# Varying an antibody Fv against a DUF2158 protein

The surface covered by the binder in the models ran from a glutamate-rich stretch of β-sheet, across a short turn, to the target's N-terminal segment and a small helix. The target was the DUF2158 domain-containing protein of Hymenobacter montanus. Nothing here was measured: all structures and outcomes were predicted.

Target sequence: MTMFAVGDTVKLKSGSPVMTVAEVEGDEVVCIWFDKSQQNKQRFPAATLIKNKPRTGSSTIVPIRPPSRHSY

Starting Fv: VH: EVQLVESGGGLVQPGGSLKLSCAASGFTISTRSVHWVRQASGKGLEWVGRIRTKVMDYATAYAASMRGRLTISRDDSKNTAFLQMNSLKSDDTAMYYCVIRLGVGLDQWGQGTLVTVSS VL: DIVMTQSPLSLSVTPGEPASISCRSSQSLLTSNGISLLEWYLQKPGQSPQPLIYLASNRFSGVPDRFSGSGSGTDFTLKIIRVEAEDAGTYYCMQILRKPYTFGQGTRLEIK

The two are predicted to dock like this:
């Protein structure tokens, strides 16, 4: 089961730019993202979204360990 | 320390108006919906309404019993939300709480401000 | 409006004994993502309500692990494994699936 909070980064399960959760109310998740410097805002059902998984190695000069299995 | 403080309650005659304030400290309300919940003496809790953030165009929603008599507003620069009540009736007598969702639930409650509608 | 019904409305419990409070909704509170949008609150005498449980089964930060929530869809339960004197007050369930958000009538817990 996936729970979203304000500030989470998410994508559509079908594919999309990375979006930021701006608000959650009921089953509605409000997301914002930028496309060529234009801010976009849209509401999505929670079921259409998946949390964005950061890529490994972003905190070091070289990867410390191989990527683990993906989380949702 | 995170706090919400309601003010503006008091005694008002039927048909009168009253404006409640909810001042936040220790966090910024600009990214959160602000809710109002009331409780008549010895009774249960009743959700009154809420106002969303600027990203959601400050959209409001109200309980049916309150529609047309209440206006919820906010001033994010003052870190404050408001509940304007008009055409007050005796059954509006209650403690009024402002409530903010910091996480996934309604997790920050003020102490309440008492509104008494009586002749 | 979604009607929330609690039972019992009043409960008297000896310290150290368990307590169980039921909450039923007139409509399923399941989201399309399989999460139930049900919360539990405690109002201690003379105080504002305080949060206990979110998403039916998750404790808010600072809530003792003797509190647990369970259930899904329309039937929910709050349990206290061993009641302590500080648990006295009125317990409310609340649905946040559809506006207007609605509370149960409350269950008053007294300590013998």
């Amino acid at each position: 089961m996936t729970m979203f909070a304000v500030g989470d980064t998410v994508k559509l399960k079908s594919g999309s730019p990375v979006m930021t959760v701006a608000e959650v109310e009921g089953d509605e998740v409000v997301c914002i993202w930028f496309d060529k410097s234009q801010q976009n805002k849209q509401r999505f059902p929670a079921a259409t979204l998946i949390k964005n998984k950061p890529r490994t190695g972003s905190s070091t000069i070289v990867p410390i360990r191989p990527p683990s299995r993906h989380s949702y | 320390e995170v706090q919400l403080v309601e003010s503006g309650g008091g005694l008002v005659q039927p048909g009168g108006s009253l404006k409640l304030s909810c001042a936040a400290s220790g966090f910024t309300i600009s990214t959160r919906s602000v809710h109002w919940v009331r409780q008549a003496s010895g009774k249960g809790l009743e959700w009154v309404g809420r106002i969303r953030t600027k990203v959601m165009d400050y959209a409001t929603a109200y309980a049916a019993s309150m529609r047309g008599r209440l206006t919820i507003s906010r001033d994010d620069s003052k870190n404050t939300a408001f509940l304007q009540m008009n055409s007050l009736k005796s059954d509006d007598t209650a403690m009024y709480y402002c409530v903010i969702r910091l996480g996934v639930g309604l997790d920050q409650w003020g102490q309440g401000t008492l509104v008494t509608v009586s002749s | 409006d979604i009607v929330m019904t609690q039972s019992p409305l009043s409960l008297s419990v000896t310290p150290g004994e368990p307590a169980s409070i039921s909450c039923r909704s007139s409509q399923s509170l399941l989201t399309s993502n399989g999460i139930s949008l049900l919360e539990w609150y405690l109002q201690k005498p003379g105080q504002s309500p305080q949060p206990l449980i979110y998403l039916a089964s998750n404790r808010f930060s600072g809530v003792p692990d003797r509190f647990s929530g369970s259930g899904s869809g329309t039937d929910f339960t709050l349990k206290i494994i061993r009641v302590e004197a500080e648990d006295a007050g009125t317990y409310y369930c609340m649905q946040i699936l559809r506006k207007p958000y609605t509370f149960g009538q409350g269950t008053r817990l007294e300590i013998k």

Numbering is sequential along each chain. Binder residues are marked heavy or light, and unmarked residues belong to the target. Each design was built on and compared with the baseline, the best design up to that point.

## 1. Heavy T53H + light S32Y + light Y101N

Adding these substitutions was predicted to weaken binding. They put rings into CDR-H2 and CDR-L1 and removed one from CDR-L3. Neither this design nor the starting Fv could be placed reliably on the target, so contacts offered no explanation.

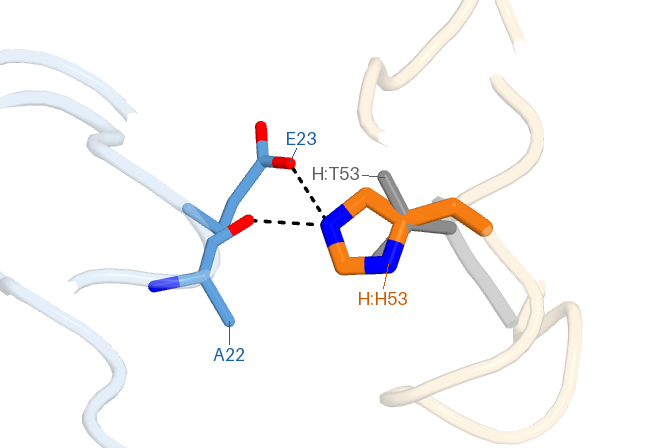
Heavy T53H near A22 and E23, with the old binder laid onto the new pose, the old side chain gray, the new one orange and target residues blue. In every panel, a dashed line is a polar contact in that particular model; some don't hold up in repeat predictions, and the text doesn't count them.

## 2. Heavy D57I + heavy R101A

For this pair, the prediction was weaker binding than the baseline. Charged side chains in CDR-H2 and CDR-H3 became nonpolar, but the binding geometry remained too uncertain to interpret.

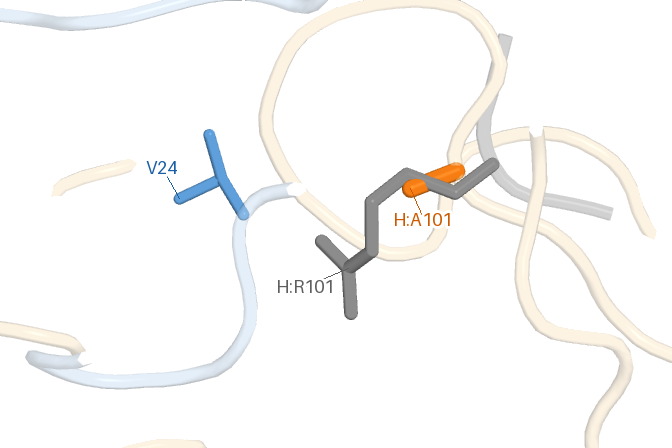
Heavy R101A, shown with V24.

## 3. Light K99Y

This variant was expected to associate less readily than the baseline. An aromatic ring replaced a positive charge in CDR-L3, again without a dependable pose to explain the result.

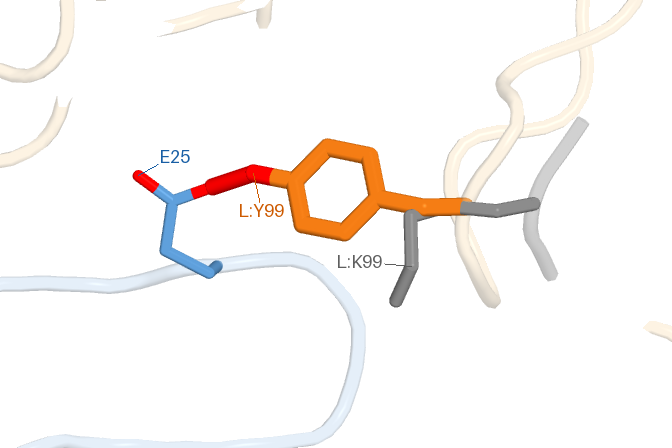
Light K99Y, shown with E25.

## 4. Heavy V104P

Adding heavy V104P was predicted to tighten binding, and this design became the baseline. The Fv now had a credible pose, although the proline only grazed M3. Proline restricts the backbone, so it may have helped by shaping CDR-H3.

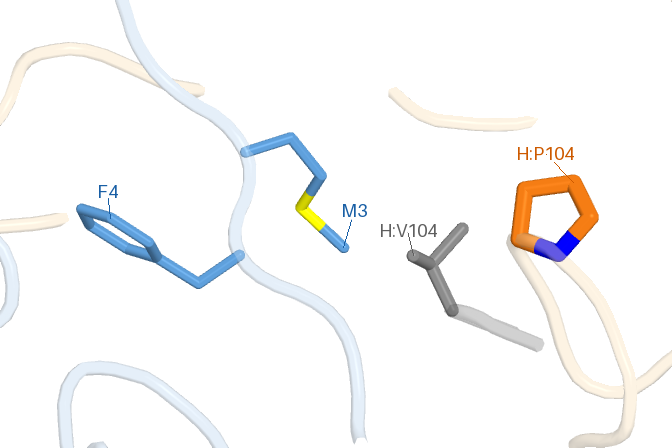
Heavy V104P, shown with M3 and F4.

## 5. Heavy T31P + light L37V

Here predicted binding was about unchanged, and the baseline stayed. Heavy position 31 made no persistent target contact with either side chain. Light L37 had rested against G26, a contact the shorter valine did not keep. The pose moved and light K99 lost its salt bridge to E25, yet these losses carried no evident net cost.

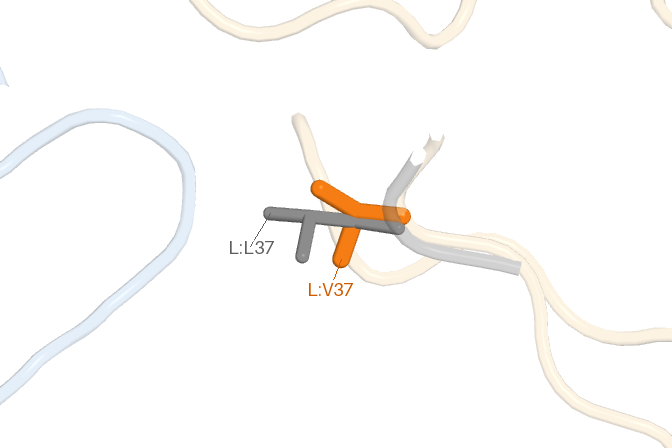
Light L37V, with the old binder laid onto the new pose and no target residue close enough to draw.

## 6. Heavy L102N

This variant was predicted to associate less readily than the baseline. The CDR-H3 leucine had no stable target contact, yet with asparagine the pose became uncertain. The leucine may have supported the loop's conformation, which would let it matter without touching the target.

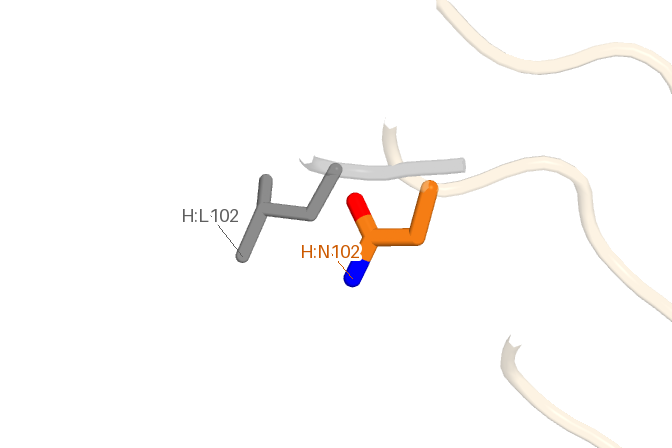
Heavy L102N, with no target residue close enough to draw.

## 7. Heavy R32S

Adding heavy R32S was expected to make little difference to binding, and it was not kept. Neither arginine nor serine engaged the target consistently from this CDR-H1 position. Heavy T53 gained a hydrogen bond to E23, without a clear benefit.

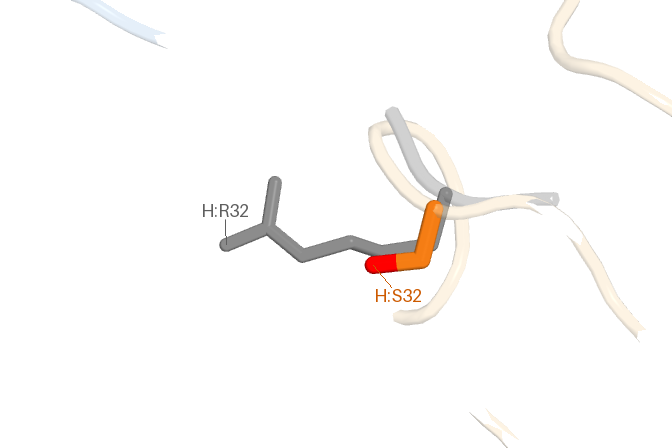
Heavy R32S, with the old binder overlaid on the new pose and no target residue within drawing range.

## 8. Heavy R52S + light S32G + light Y101P

The prediction for this combination was weakened binding. In CDR-H2, heavy R52 had formed salt bridges with E23, E25 and E28, despite lying near the positive R43. Serine offered only a hydrogen bond to E23. Glycine gave up the hydrogen bonds from light S32 to D27 and the A47 backbone, while proline lost the packing and hydrogen bond between light Y101 and E25.

The pose shifted, and new contacts, including a salt bridge from heavy R50 to E23, apparently could not compensate.

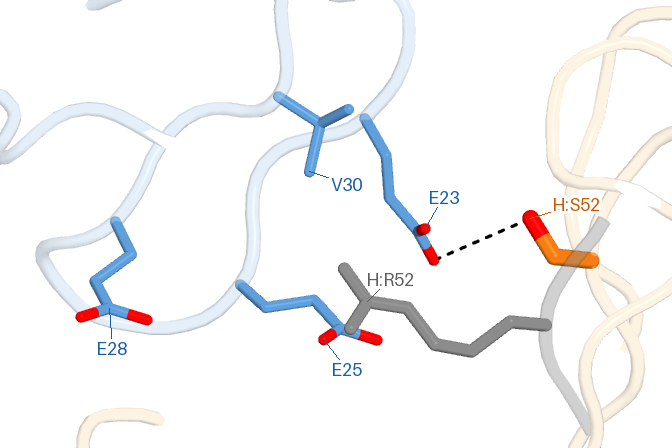
Heavy R52S, shown with E23, E25, E28 and V30.

## 9. Heavy R32S + heavy S33L + light I96S

This variant was predicted to associate far more readily, and all three substitutions entered the baseline. At heavy position 33, leucine traded serine's hydrogen bond to E23 for packing against E23 and E25. Glutamate has a nonpolar stem that can accept such contact. Heavy T53 gained hydrogen bonds to E23 and heavy M56 packed against it, while heavy R52 stopped packing against E25.

Heavy position 32 still lacked a steady contact, and light position 96 still only brushed G26. With heavy R32S about neutral alone, the leucine was a plausible contributor, but its effect was not separated from that of light I96S.

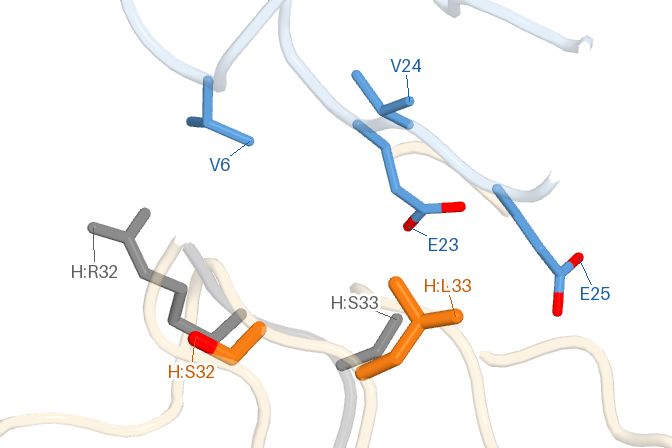
Heavy S33L and heavy R32S, shown with V6, E23, V24 and E25.

## 10. Heavy R50K + light L55Y + light S96R

Adding this set was predicted to make binding weaker. Lysine kept the salt bridge to E25 and added packing, tyrosine lay against M3 as leucine had, and arginine merely skimmed G26. The cost may have arisen elsewhere: heavy T53 lost its backbone hydrogen bond to E23, heavy V55 stopped packing against K41, and heavy P104 exchanged M3 for A5.

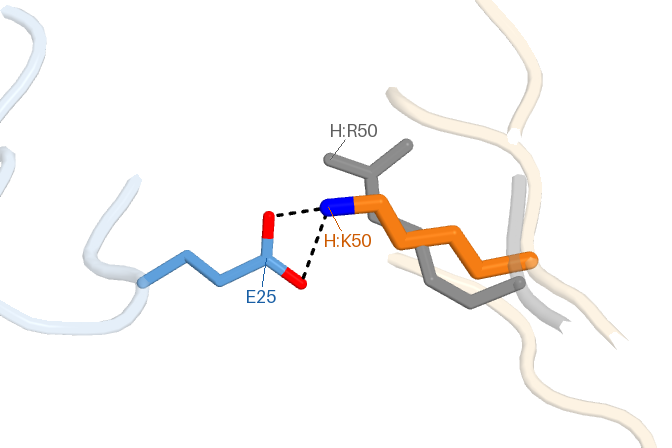
Heavy R50K, shown with E25.

## 11. Light L55Q + light K99L

For this pair, predicted binding improved, and both substitutions were carried forward. In CDR-L2, glutamine preserved leucine's contact with M3, reached T2 and hydrogen-bonded to the M3 backbone, which a leucine side chain cannot do. In CDR-L3, leucine replaced lysine's salt bridge to E25 with packing, perhaps affordable because heavy R50 and heavy R52 already paired with that charge.

As the pose shifted, heavy P104 moved from M3 to A5, light T31 met M3 and light L97 met G26. Heavy L33 lost its packing against E25, and light N33 its hydrogen bond to T2. Neither substitution was tested alone.

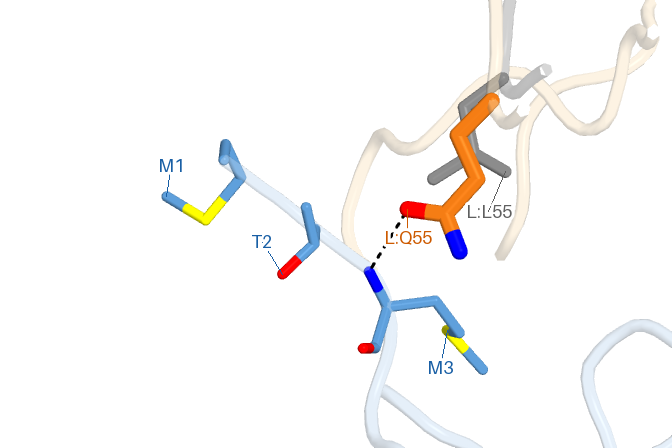
Light L55Q, shown with M1, T2 and M3.

## 12. Heavy R52S

This variant was expected to associate far less readily than the baseline. Salt bridges to E23, E25 and E28 gave way to a hydrogen bond to E23. The pose changed, and the losses included heavy M56 against R43 and light T31 against M3. Tested alone, the substitution suggested that the glutamate cluster needed arginine's reach and charge.

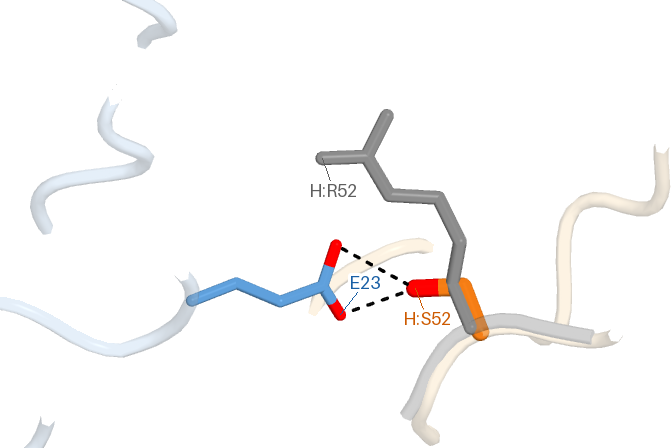
Heavy R52S near E23, with the old binder laid onto the new pose.

## 13. Heavy R52S + light S32G

Adding both was predicted to make binding far weaker. The arginine's salt bridges vanished again and the pose moved. Light S32 had hydrogen-bonded to D27 and the backbones of A46 and A47, whereas glycine, lacking a hydroxyl, scarcely reached A47. Because heavy R52S was so costly alone, glycine's share remained unknown.

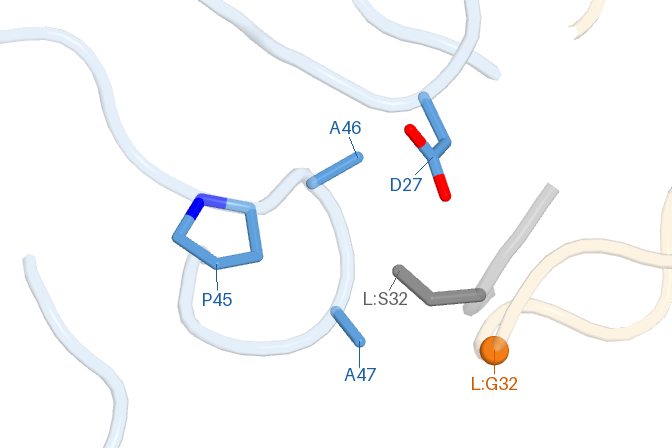
Light S32G, shown with D27, P45, A46 and A47.

## 14. Heavy L33Y + light T31Y

The prediction here was greatly weakened binding. Heavy L33 had packed against E23, and light T31 against M3 and D27. With tyrosines, no reliable pose emerged. One or both rings may have been too bulky for these sites.

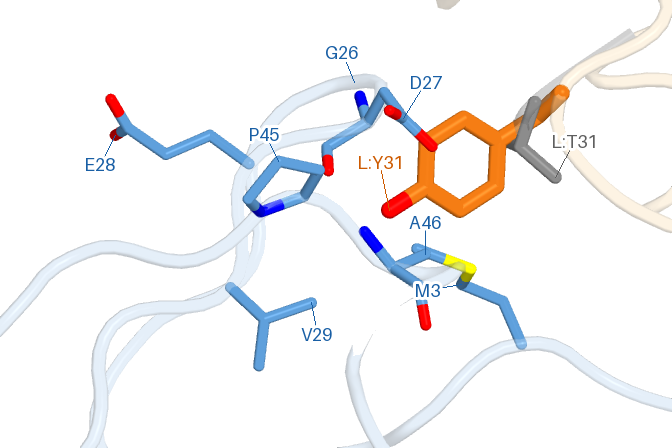
Light T31Y laid onto the earlier design's pose, with target residues including M3, G26, D27 and A46.

## 15. Heavy M56F + heavy P104M + light S32R

This variant was predicted to associate far less readily than the baseline. It replaced a flexible methionine lying across E23, V30 and R43, the proline against A5, and the small serine between D27 and the helix. The pose became uncertain. Crowding or a looser CDR-H3 could have been responsible, but no cause was isolated.

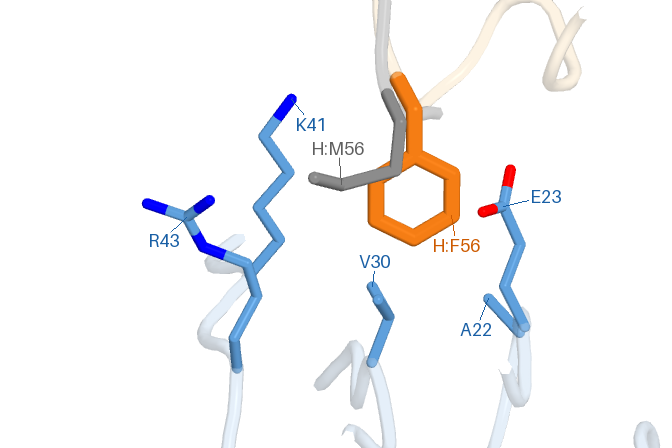
Heavy M56F laid onto the earlier design's pose, with A22, E23, V30, K41 and R43.

## 16. Heavy R50K + light I35Y + light Y101F

Adding these substitutions was expected to weaken binding. Lysine retained the salt bridge to E25, and phenylalanine packed against that glutamate where light Y101 had only brushed it. The new CDR-L1 tyrosine kept isoleucine's packing along M1, T2 and M3 and added hydrogen bonds to their backbone.

However, heavy R52 lost its bridge to E25 and sat near R43, while heavy P104 and light T31 lost packing. These changes may have outweighed the gains.

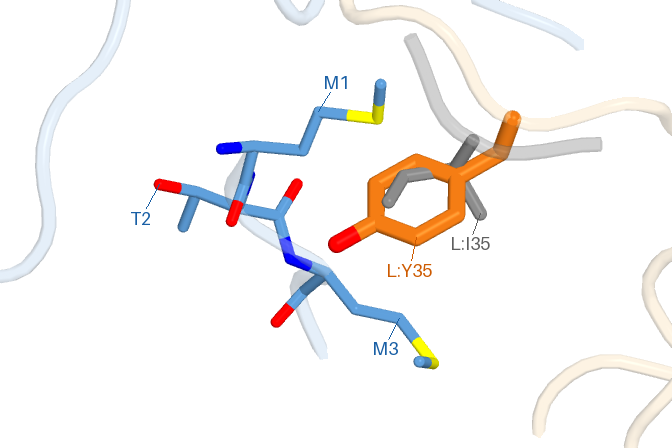
Light I35Y, shown with M1, T2 and M3.

## The final design

Design 11 was the best overall, with a confidently modelled interface and far better predicted binding than the start. It carried heavy R32S + heavy S33L + heavy V104P + light L55Q + light I96S + light K99L.

Final Fv: VH: EVQLVESGGGLVQPGGSLKLSCAASGFTISTSLVHWVRQASGKGLEWVGRIRTKVMDYATAYAASMRGRLTISRDDSKNTAFLQMNSLKSDDTAMYYCVIRLGPGLDQWGQGTLVTVSS VL: DIVMTQSPLSLSVTPGEPASISCRSSQSLLTSNGISLLEWYLQKPGQSPQPLIYQASNRFSGVPDRFSGSGSGTDFTLKIIRVEAEDAGTYYCMQSLRLPYTFGQGTRLEIK

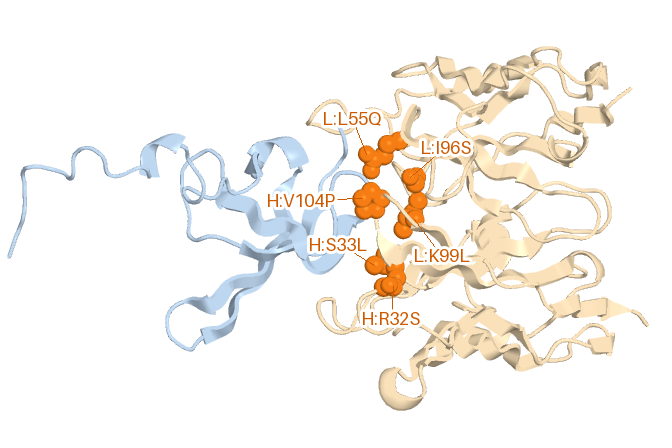
The final complex, with the target pale blue, the binder pale orange and side chains that differ from the start as orange spheres.

## What this target wants from a binder

The predictions favored long, positive side chains facing the glutamates. The clearest case was heavy R52, spanning E23, E25 and E28, with heavy R50 also pairing with E25. Around them, the favored design had nonpolar heavy L33 and heavy M56, hydrogen-bonding heavy T53, and acidic heavy D57 opposite K41. Proline was preferred to valine at heavy position 104, possibly for loop shape.

On the light chain, the models favored small polar residues at positions 31 and 32 beside D27, light I35 and light Q55 along the N-terminal segment, and leucines against G26 and E25. These preferences rested on contacts and combined substitutions, so they were less certain.

The predictions argued against serine at heavy position 52, asparagine at heavy position 102, and combinations placing bulky residues at heavy positions 33 and 56 or light positions 31 and 32. Extra hydrogen bonds brought no predicted advantage when the charge pairing around heavy R52 was disturbed.